Q: The target is a bacterial HMA domain-containing protein: MKKVHYDVSGLVNSESRTKLRNSLDKITGVQEVEVDINRGTVEVEFNEPATRQQIKICIENTGYDIKG

The starting antibody Fv is: VH: EVQLVQSGAEVKKPGESLKISCKGSGYDFTDYPIAWVRQMPGKGLEWMGMILSDESETRYSPSFQGQVTISADKSITTAYLQWSSLKASDTAMYYCARIDVIPDNAKDYWGQGTLVTVSS VL: DIVMTQTPLSSPVTLGQPASISCRSSQSVADDKGFNALSWLQQRPGQPPRLLIYKASNRLSGVPDRFSGSGAGTDFTLKISRVEAEDVGVYYCMQNGQYPFTFGGGTKVEIK

Predicted structure:
Amino acid sequence: MKKVHYDVSGLVNSESRTKLRNSLDKITGVQEVEVDINRGTVEVEFNEPATRQQIKICIENTGYDIKG
Amino acid sequence: EVQLVQSGAEVKKPGESLKISCKGSGYDFTDYPIAWVRQMPGKGLEWMGMILSDESETRYSPSFQGQVTISADKSITTAYLQWSSLKASDTAMYYCARIDVIPDNAKDYWGQGTLVTVSS
Amino acid sequence: DIVMTQTPLSSPVTLGQPASISCRSSQSVADDKGFNALSWLQQRPGQPPRLLIYKASNRLSGVPDRFSGSGAGTDFTLKISRVEAEDVGVYYCMQNGQYPFTFGGGTKVEIK
Repeated sequence: MKKVHYDVSGLVNSESRTKLRNSLDKITGVQEVEVDINRGTVEVEFNEPATRQQIKICIENTGYDIKG
Repeated sequence: EVQLVQSGAEVKKPGESLKISCKGSGYDFTDYPIAWVRQMPGKGLEWMGMILSDESETRYSPSFQGQVTISADKSITTAYLQWSSLKASDTAMYYCARIDVIPDNAKDYWGQGTLVTVSS
Repeated sequence: DIVMTQTPLSSPVTLGQPASISCRSSQSVADDKGFNALSWLQQRPGQPPRLLIYKASNRLSGVPDRFSGSGAGTDFTLKISRVEAEDVGVYYCMQNGQYPFTFGGGTKVEIK
């Protein structure tokens, strides 16, 4: 089980959290997604074949900027 | 536009080393893995492995583990496939690919292929 | 490794007629959310492969709607509703549900 943590901008409401969670859940191997609107953070637990790169791109394609 | 441009065809003898390249352009190279696919003459496709360029981490098919080295140099946006000692059975077309299975959309980009011929 | 078995090996087809290609996996390629990690690729003569279908049934942008994918678990089908001359080539299924990713042996579609 691997885990990534991203600081993101543009998380503004529960609707945006739900959309992001749903998109990440479609990645084969993603297990758990935790989106914290108030902190502006996303944590994702995943197994192979999911990659850190897929998760990052999914977040960015949903319209968010990753700060680090 | 996204492009993957591979190095040119190679004619080699058994026992020689070889490193072929796949240069990516038109995108942030570190955001996407590069996969290598072998196609032996008249045969189907074989997934050899890939490199996760942001971590310099590789994944190999067991059939290719220890047989080739997959690497990348992100400063020049280039992935590599290399052999330390070629065999005649390495004769094949080699493709690099960026296959993005992104939720609700997917895109793929392939190099033009590098033909490697290994013969006495 | 997951073994992908395609049938038929060759599918000669009259222009405008349908083609159907089967792919079976040695174990399920479905994930725990019900998504099937099954792709279809086309390789035209002398060209690199290209992706047609992902997650069993989703067409890539720019792929004609005469191509359709179906199936779940271990059994998958690619259909071409009306074969055109440009559809000549070899078609591969590929599972991307676990490493190593594996291809089927290919099905050659040709005009008779």

A: Every structure and outcome here is a computed prediction, with no experiment to confirm it.

Q: With the heavy chain (HC) and light chain (LC) each numbered sequentially, what does HC Y32→F in CDR-H1 do?

A: Predicted affinity falls. The tyrosine rests against target I57, and with phenylalanine the complex cannot be modelled reliably. Only the hydroxyl is removed, which suggests it matters, though no contact shows why.

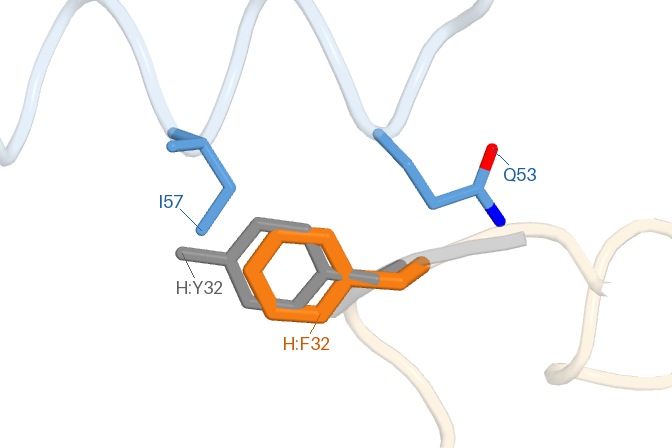
HC Y32→F near target Q53 and I57, with the old side chain gray, the new one orange and target residues blue. In every panel, a dashed line is a polar contact in that particular model; the description keeps to bonds found in a majority of the models.

Q: What about LC K33→R in CDR-L1?

A: It lowers predicted affinity. Lysine lies against target D25 and hydrogen-bonds to the backbone of target V30, while the arginine candidate has no dependable placement. The charge is unchanged, so arginine's broader tip may fit poorly.

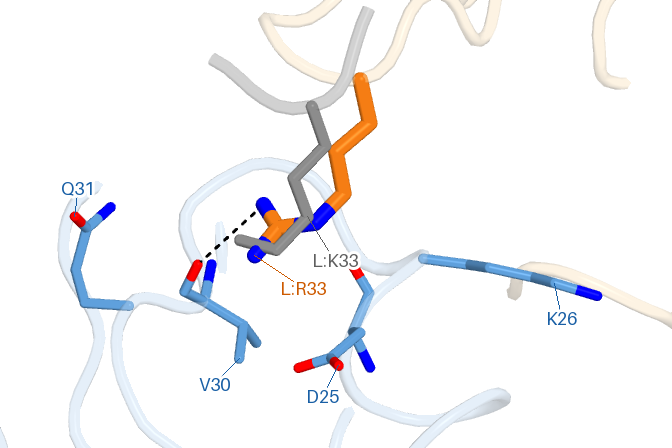
LC K33→R beside target D25, K26, V30 and Q31.

Q: How does HC V101→L in CDR-H3 fare?

A: Predicted affinity rises, and this candidate becomes the running best. Either residue only grazes target Q54, so the benefit seems indirect. Neighbouring HC I102 gains packing against target Q54 and C58, and LC K55 settles against target K26, while HC D104 loses its packing there. The longer side chain may reseat the loop.

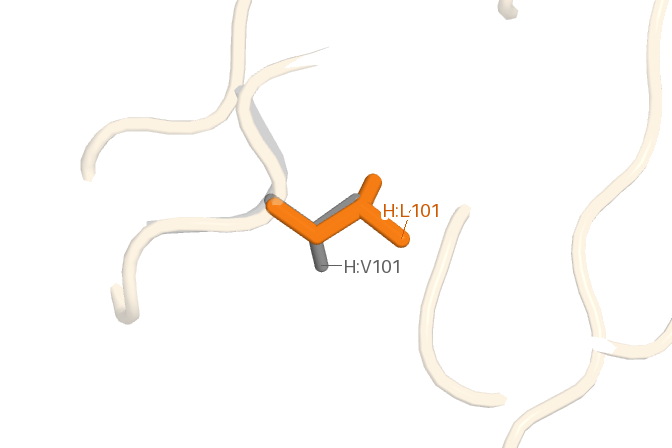
HC V101→L, with no target residue close enough to show.

Q: And LC N96→D with LC G97→A, both in CDR-L3?

A: Predicted affinity holds about level, so neither is kept. Both positions skim target T28 and P49 before and after, perhaps too lightly for a new charge or methyl group to matter. LC K55 stops packing against target K26 at no evident net cost.

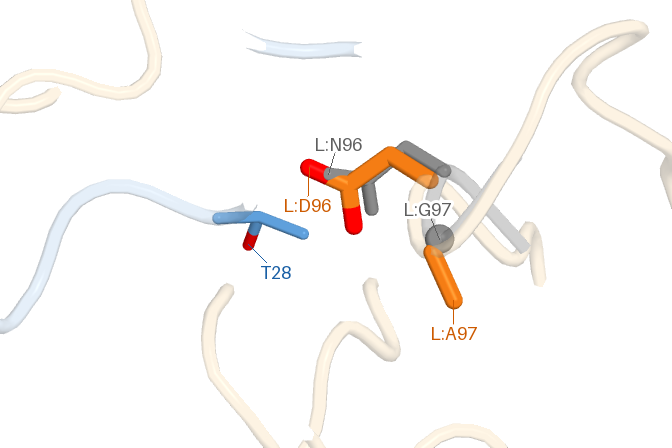
LC N96→D and LC G97→A near target T28.

Q: What happens with HC L52→Q in CDR-H2?

A: Predicted affinity falls. Leucine sits against target T51 and Q53, whereas the polar glutamine keeps only T51. HC R59 also loses its packing with target E48, LC Y99 loses its hydrogen bond to the target P49 backbone, and HC E57 nears the like-charged target E48. That wider disturbance may explain the fall.

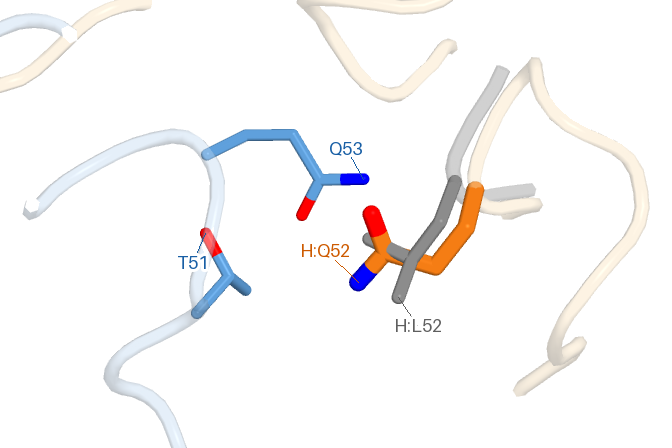
HC L52→Q beside target T51 and Q53.

Q: What does HC D104→G in CDR-H3 do?

A: This substitution lowers predicted affinity. Aspartate forms a salt bridge with target K26, but glycine has no side chain and makes no lasting contact. Packing also disappears between HC P103 and target C58, and between LC K55 and target K26. The charge pair plausibly anchors the loop.

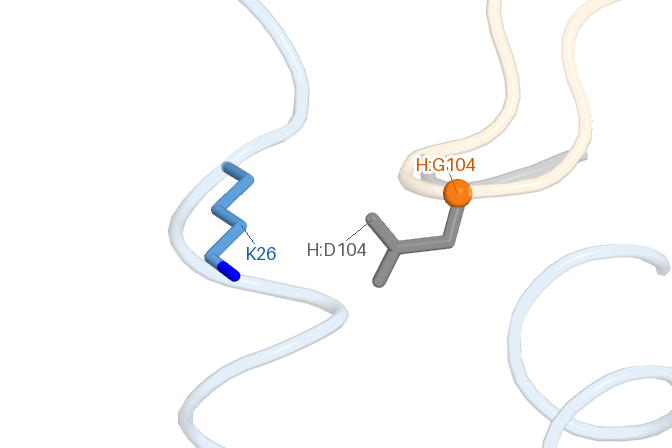
HC D104→G near target K26.

Q: Suppose HC D54→L in CDR-H2 comes with LC D31→Y in CDR-L1?

A: Predicted affinity falls sharply. HC D54 only brushes target R52 and Q53, as LC D31 does target T28, yet replacing both leaves no trustworthy model of the complex. Larger, uncharged side chains may crowd these edges, but neither substitution can be blamed alone.

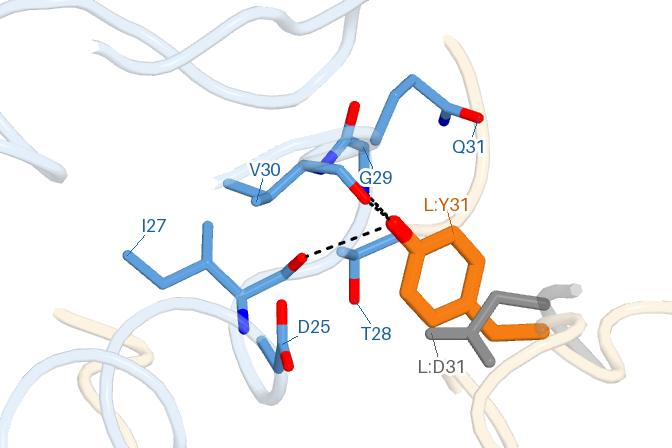
LC D31→Y near target D25, I27, T28, G29, V30 and Q31.

Q: How about HC P103→L in CDR-H3 with LC K55→E in CDR-L2?

A: There is a large fall in predicted affinity. The proline nestles against target K26, I27 and C58, and the lysine lies along target K26 and hydrogen-bonds to its backbone. With both replaced, the binding arrangement is uncertain. Leucine lacks proline's rigidity and glutamate cannot donate that bond, so either could contribute.

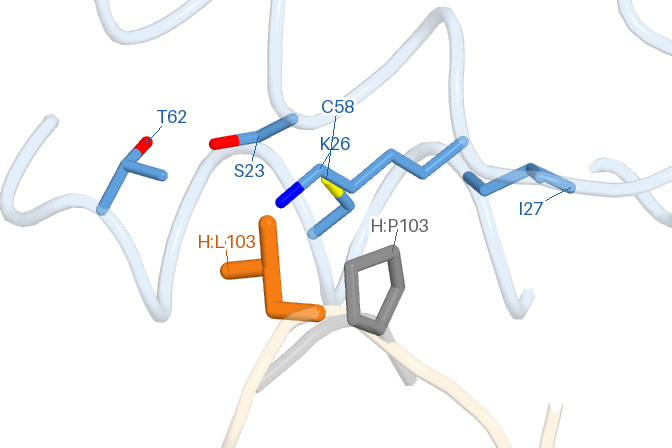
HC P103→L among target S23, K26, I27, C58 and T62.

Q: What comes of HC D104→T in CDR-H3?

A: Predicted affinity falls steeply. Neutral threonine cannot reproduce the salt bridge to target K26, and no reliable complex emerges. Together with glycine, this suggests the negative charge matters. Threonine's branching may also strain the loop.

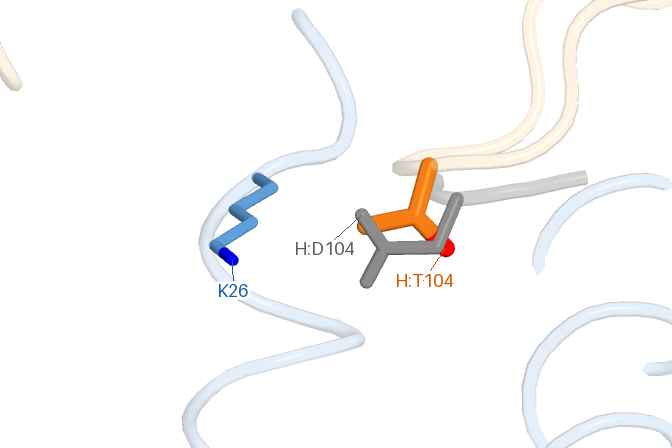
HC D104→T near target K26.

Q: And HC S53→T in CDR-H2?

A: Predicted affinity rises sharply, making this the running best, with HC L101 retained. Serine hardly reaches target Q53, whereas threonine hydrogen-bonds to it. Both carry a hydroxyl, so the added methyl probably holds the residue in a better orientation for bonding.

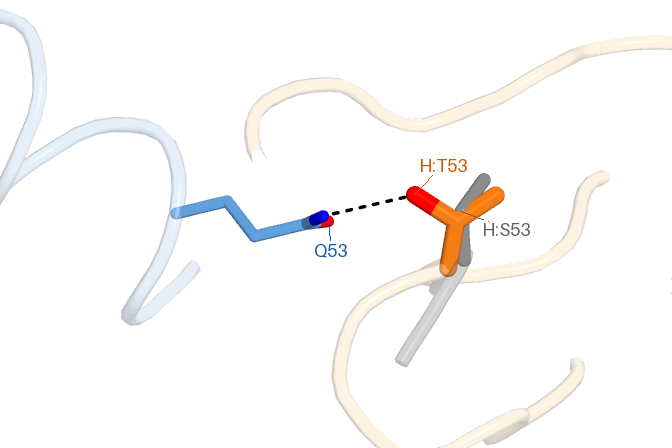
HC S53→T beside target Q53.

Q: What is the effect of LC D31→H in CDR-L1?

A: Predicted affinity falls, so aspartate stays. Histidine presses against target T28, which aspartate only grazes, and LC K33 gains a salt bridge with target D25. These contacts look helpful and do not explain the fall.

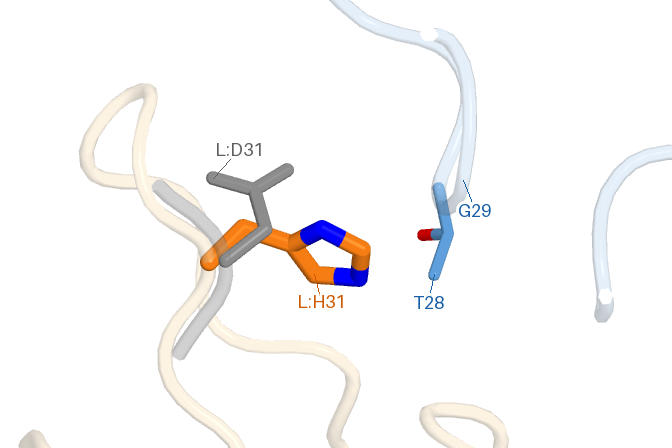
LC D31→H near target T28 and G29.

Q: What if HC P103→G in CDR-H3 is paired with LC K33→N in CDR-L1?

A: Predicted affinity falls a long way. The pair removes the ring that meets target K26, I27 and C58 and shortens the side chain resting on target D25, and the candidate cannot be placed with confidence. Lost packing and a looser CDR-H3 are plausible causes, but the two effects cannot be separated.

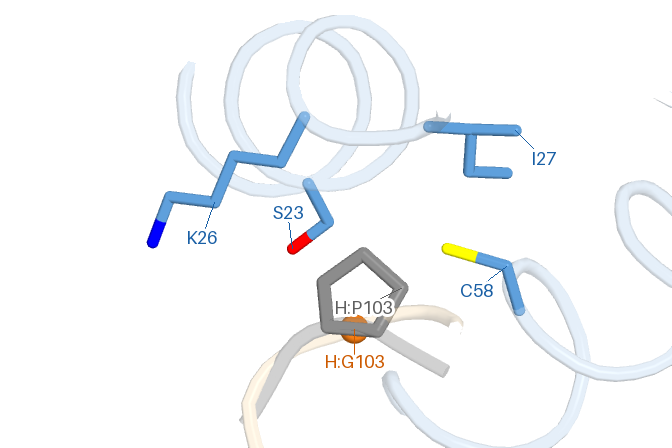
HC P103→G, laid onto the earlier design's pose, near target S23, K26, I27 and C58.

Q: How do LC D32→N in CDR-L1 and LC G97→L in CDR-L3 fare together?

A: They raise predicted affinity, and both join the running best. Asparagine hydrogen-bonds to target Q31, which aspartate scarcely meets, while leucine, like glycine, only skims target T28 and P49. Nearby, LC D31 gains a hydrogen bond to target T28 and LC K33 a salt bridge with target D25. CDR-L1 may sit better with less negative charge, though the credit belongs to the pair.

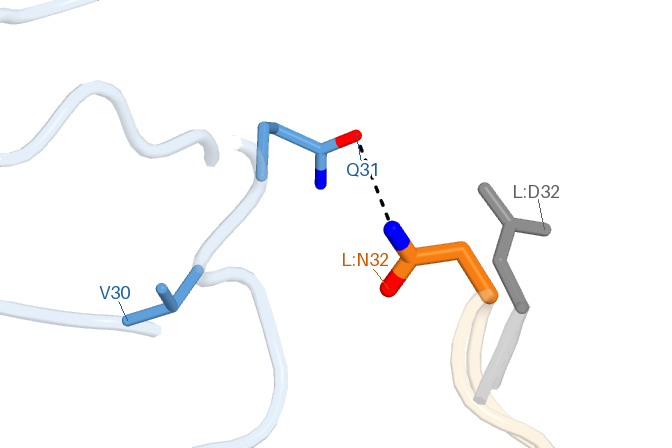
LC D32→N beside target V30 and Q31.

Q: What does HC L52→T in CDR-H2 do?

A: Predicted affinity is essentially unchanged, and leucine stays. Packing against target T51 gives way to a light touch on target T51 and Q53, and LC D31 loses its hydrogen bond to target T28. Leucine's packing thus seems dispensable, and compact threonine may disturb its neighbours less than glutamine does.

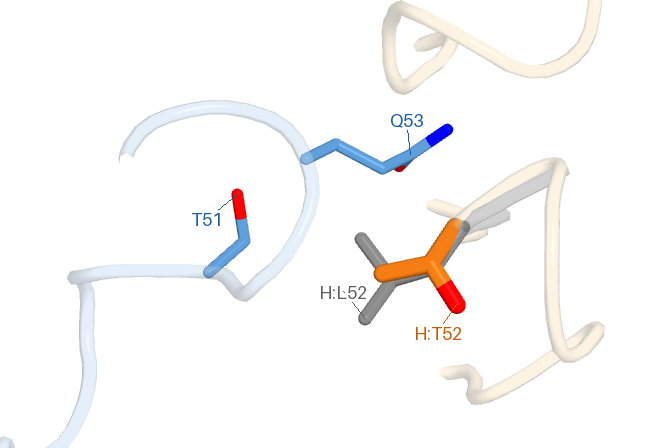
HC L52→T beside target T51 and Q53.

Q: What about LC F35→Y in CDR-L1?

A: It leaves predicted affinity about the same and is not carried forward. Both rings lie against target K26, and the hydroxyl adds no new contact.

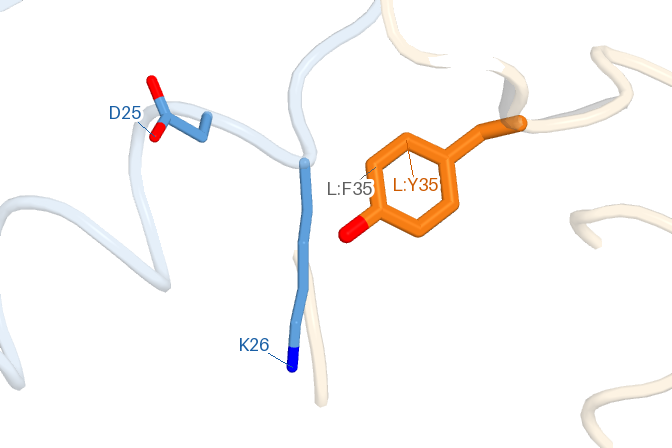
LC F35→Y near target D25 and K26.

Q: And LC N32→S in CDR-L1?

A: Predicted affinity stays roughly level, so asparagine remains. The shorter serine gives up the hydrogen bond to target Q31, merely brushing it and target V30, and HC E57 loses its salt bridge with target K2. The Q31 bond therefore seems unlikely to explain the earlier pair's gain by itself.

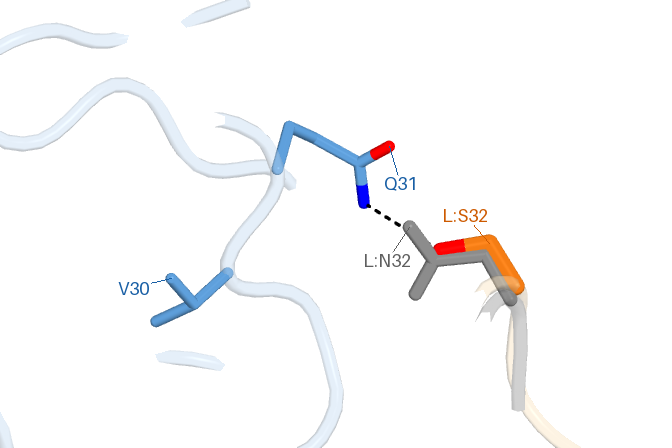
LC N32→S beside target V30 and Q31.

Q: Which candidate ranks highest overall?

A: The one carrying HC S53→T, HC V101→L, LC D32→N and LC G97→L. Its interface is modelled with confidence, and its predicted affinity is far above the start's.

Its sequence is: VH: EVQLVQSGAEVKKPGESLKISCKGSGYDFTDYPIAWVRQMPGKGLEWMGMILTDESETRYSPSFQGQVTISADKSITTAYLQWSSLKASDTAMYYCARIDLIPDNAKDYWGQGTLVTVSS VL: DIVMTQTPLSSPVTLGQPASISCRSSQSVADNKGFNALSWLQQRPGQPPRLLIYKASNRLSGVPDRFSGSGAGTDFTLKISRVEAEDVGVYYCMQNLQYPFTFGGGTKVEIK

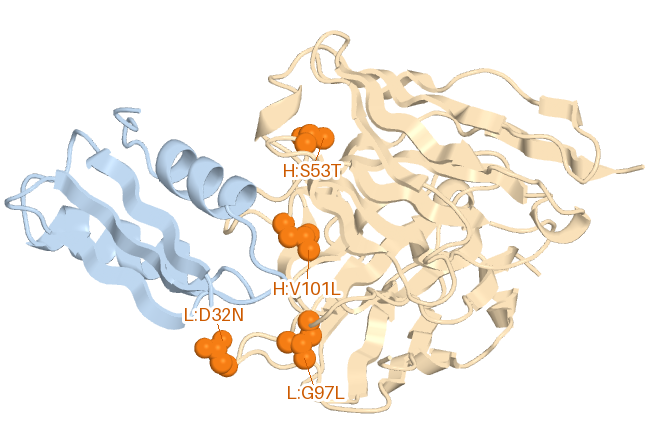
The whole final complex, with the target pale blue, the binder pale orange and side chains that differ from the start as orange spheres.

Q: What does this target want from a binder?

A: Along the target helix bearing Q53, Q54, I57 and C58, the predictions favor a hydrogen-bonding threonine at HC 53, tyrosine at HC 32, and leucine at HC 101 beside the nonpolar packing of HC I102 and P103. Around target K26, they favor aspartate at HC 104 for the salt bridge and accept either phenylalanine or tyrosine at LC 35. HC P103 and LC K55 look worth keeping, though that evidence comes only from paired substitutions.

Near target D25 and Q31, the predictions favor lysine at LC 33 and a neutral polar residue at LC 32, alongside leucine at LC 97. They argue against phenylalanine at HC 32, glutamine at HC 52, losing the charge at HC 104, bulky rings at LC 31 and arginine at LC 33.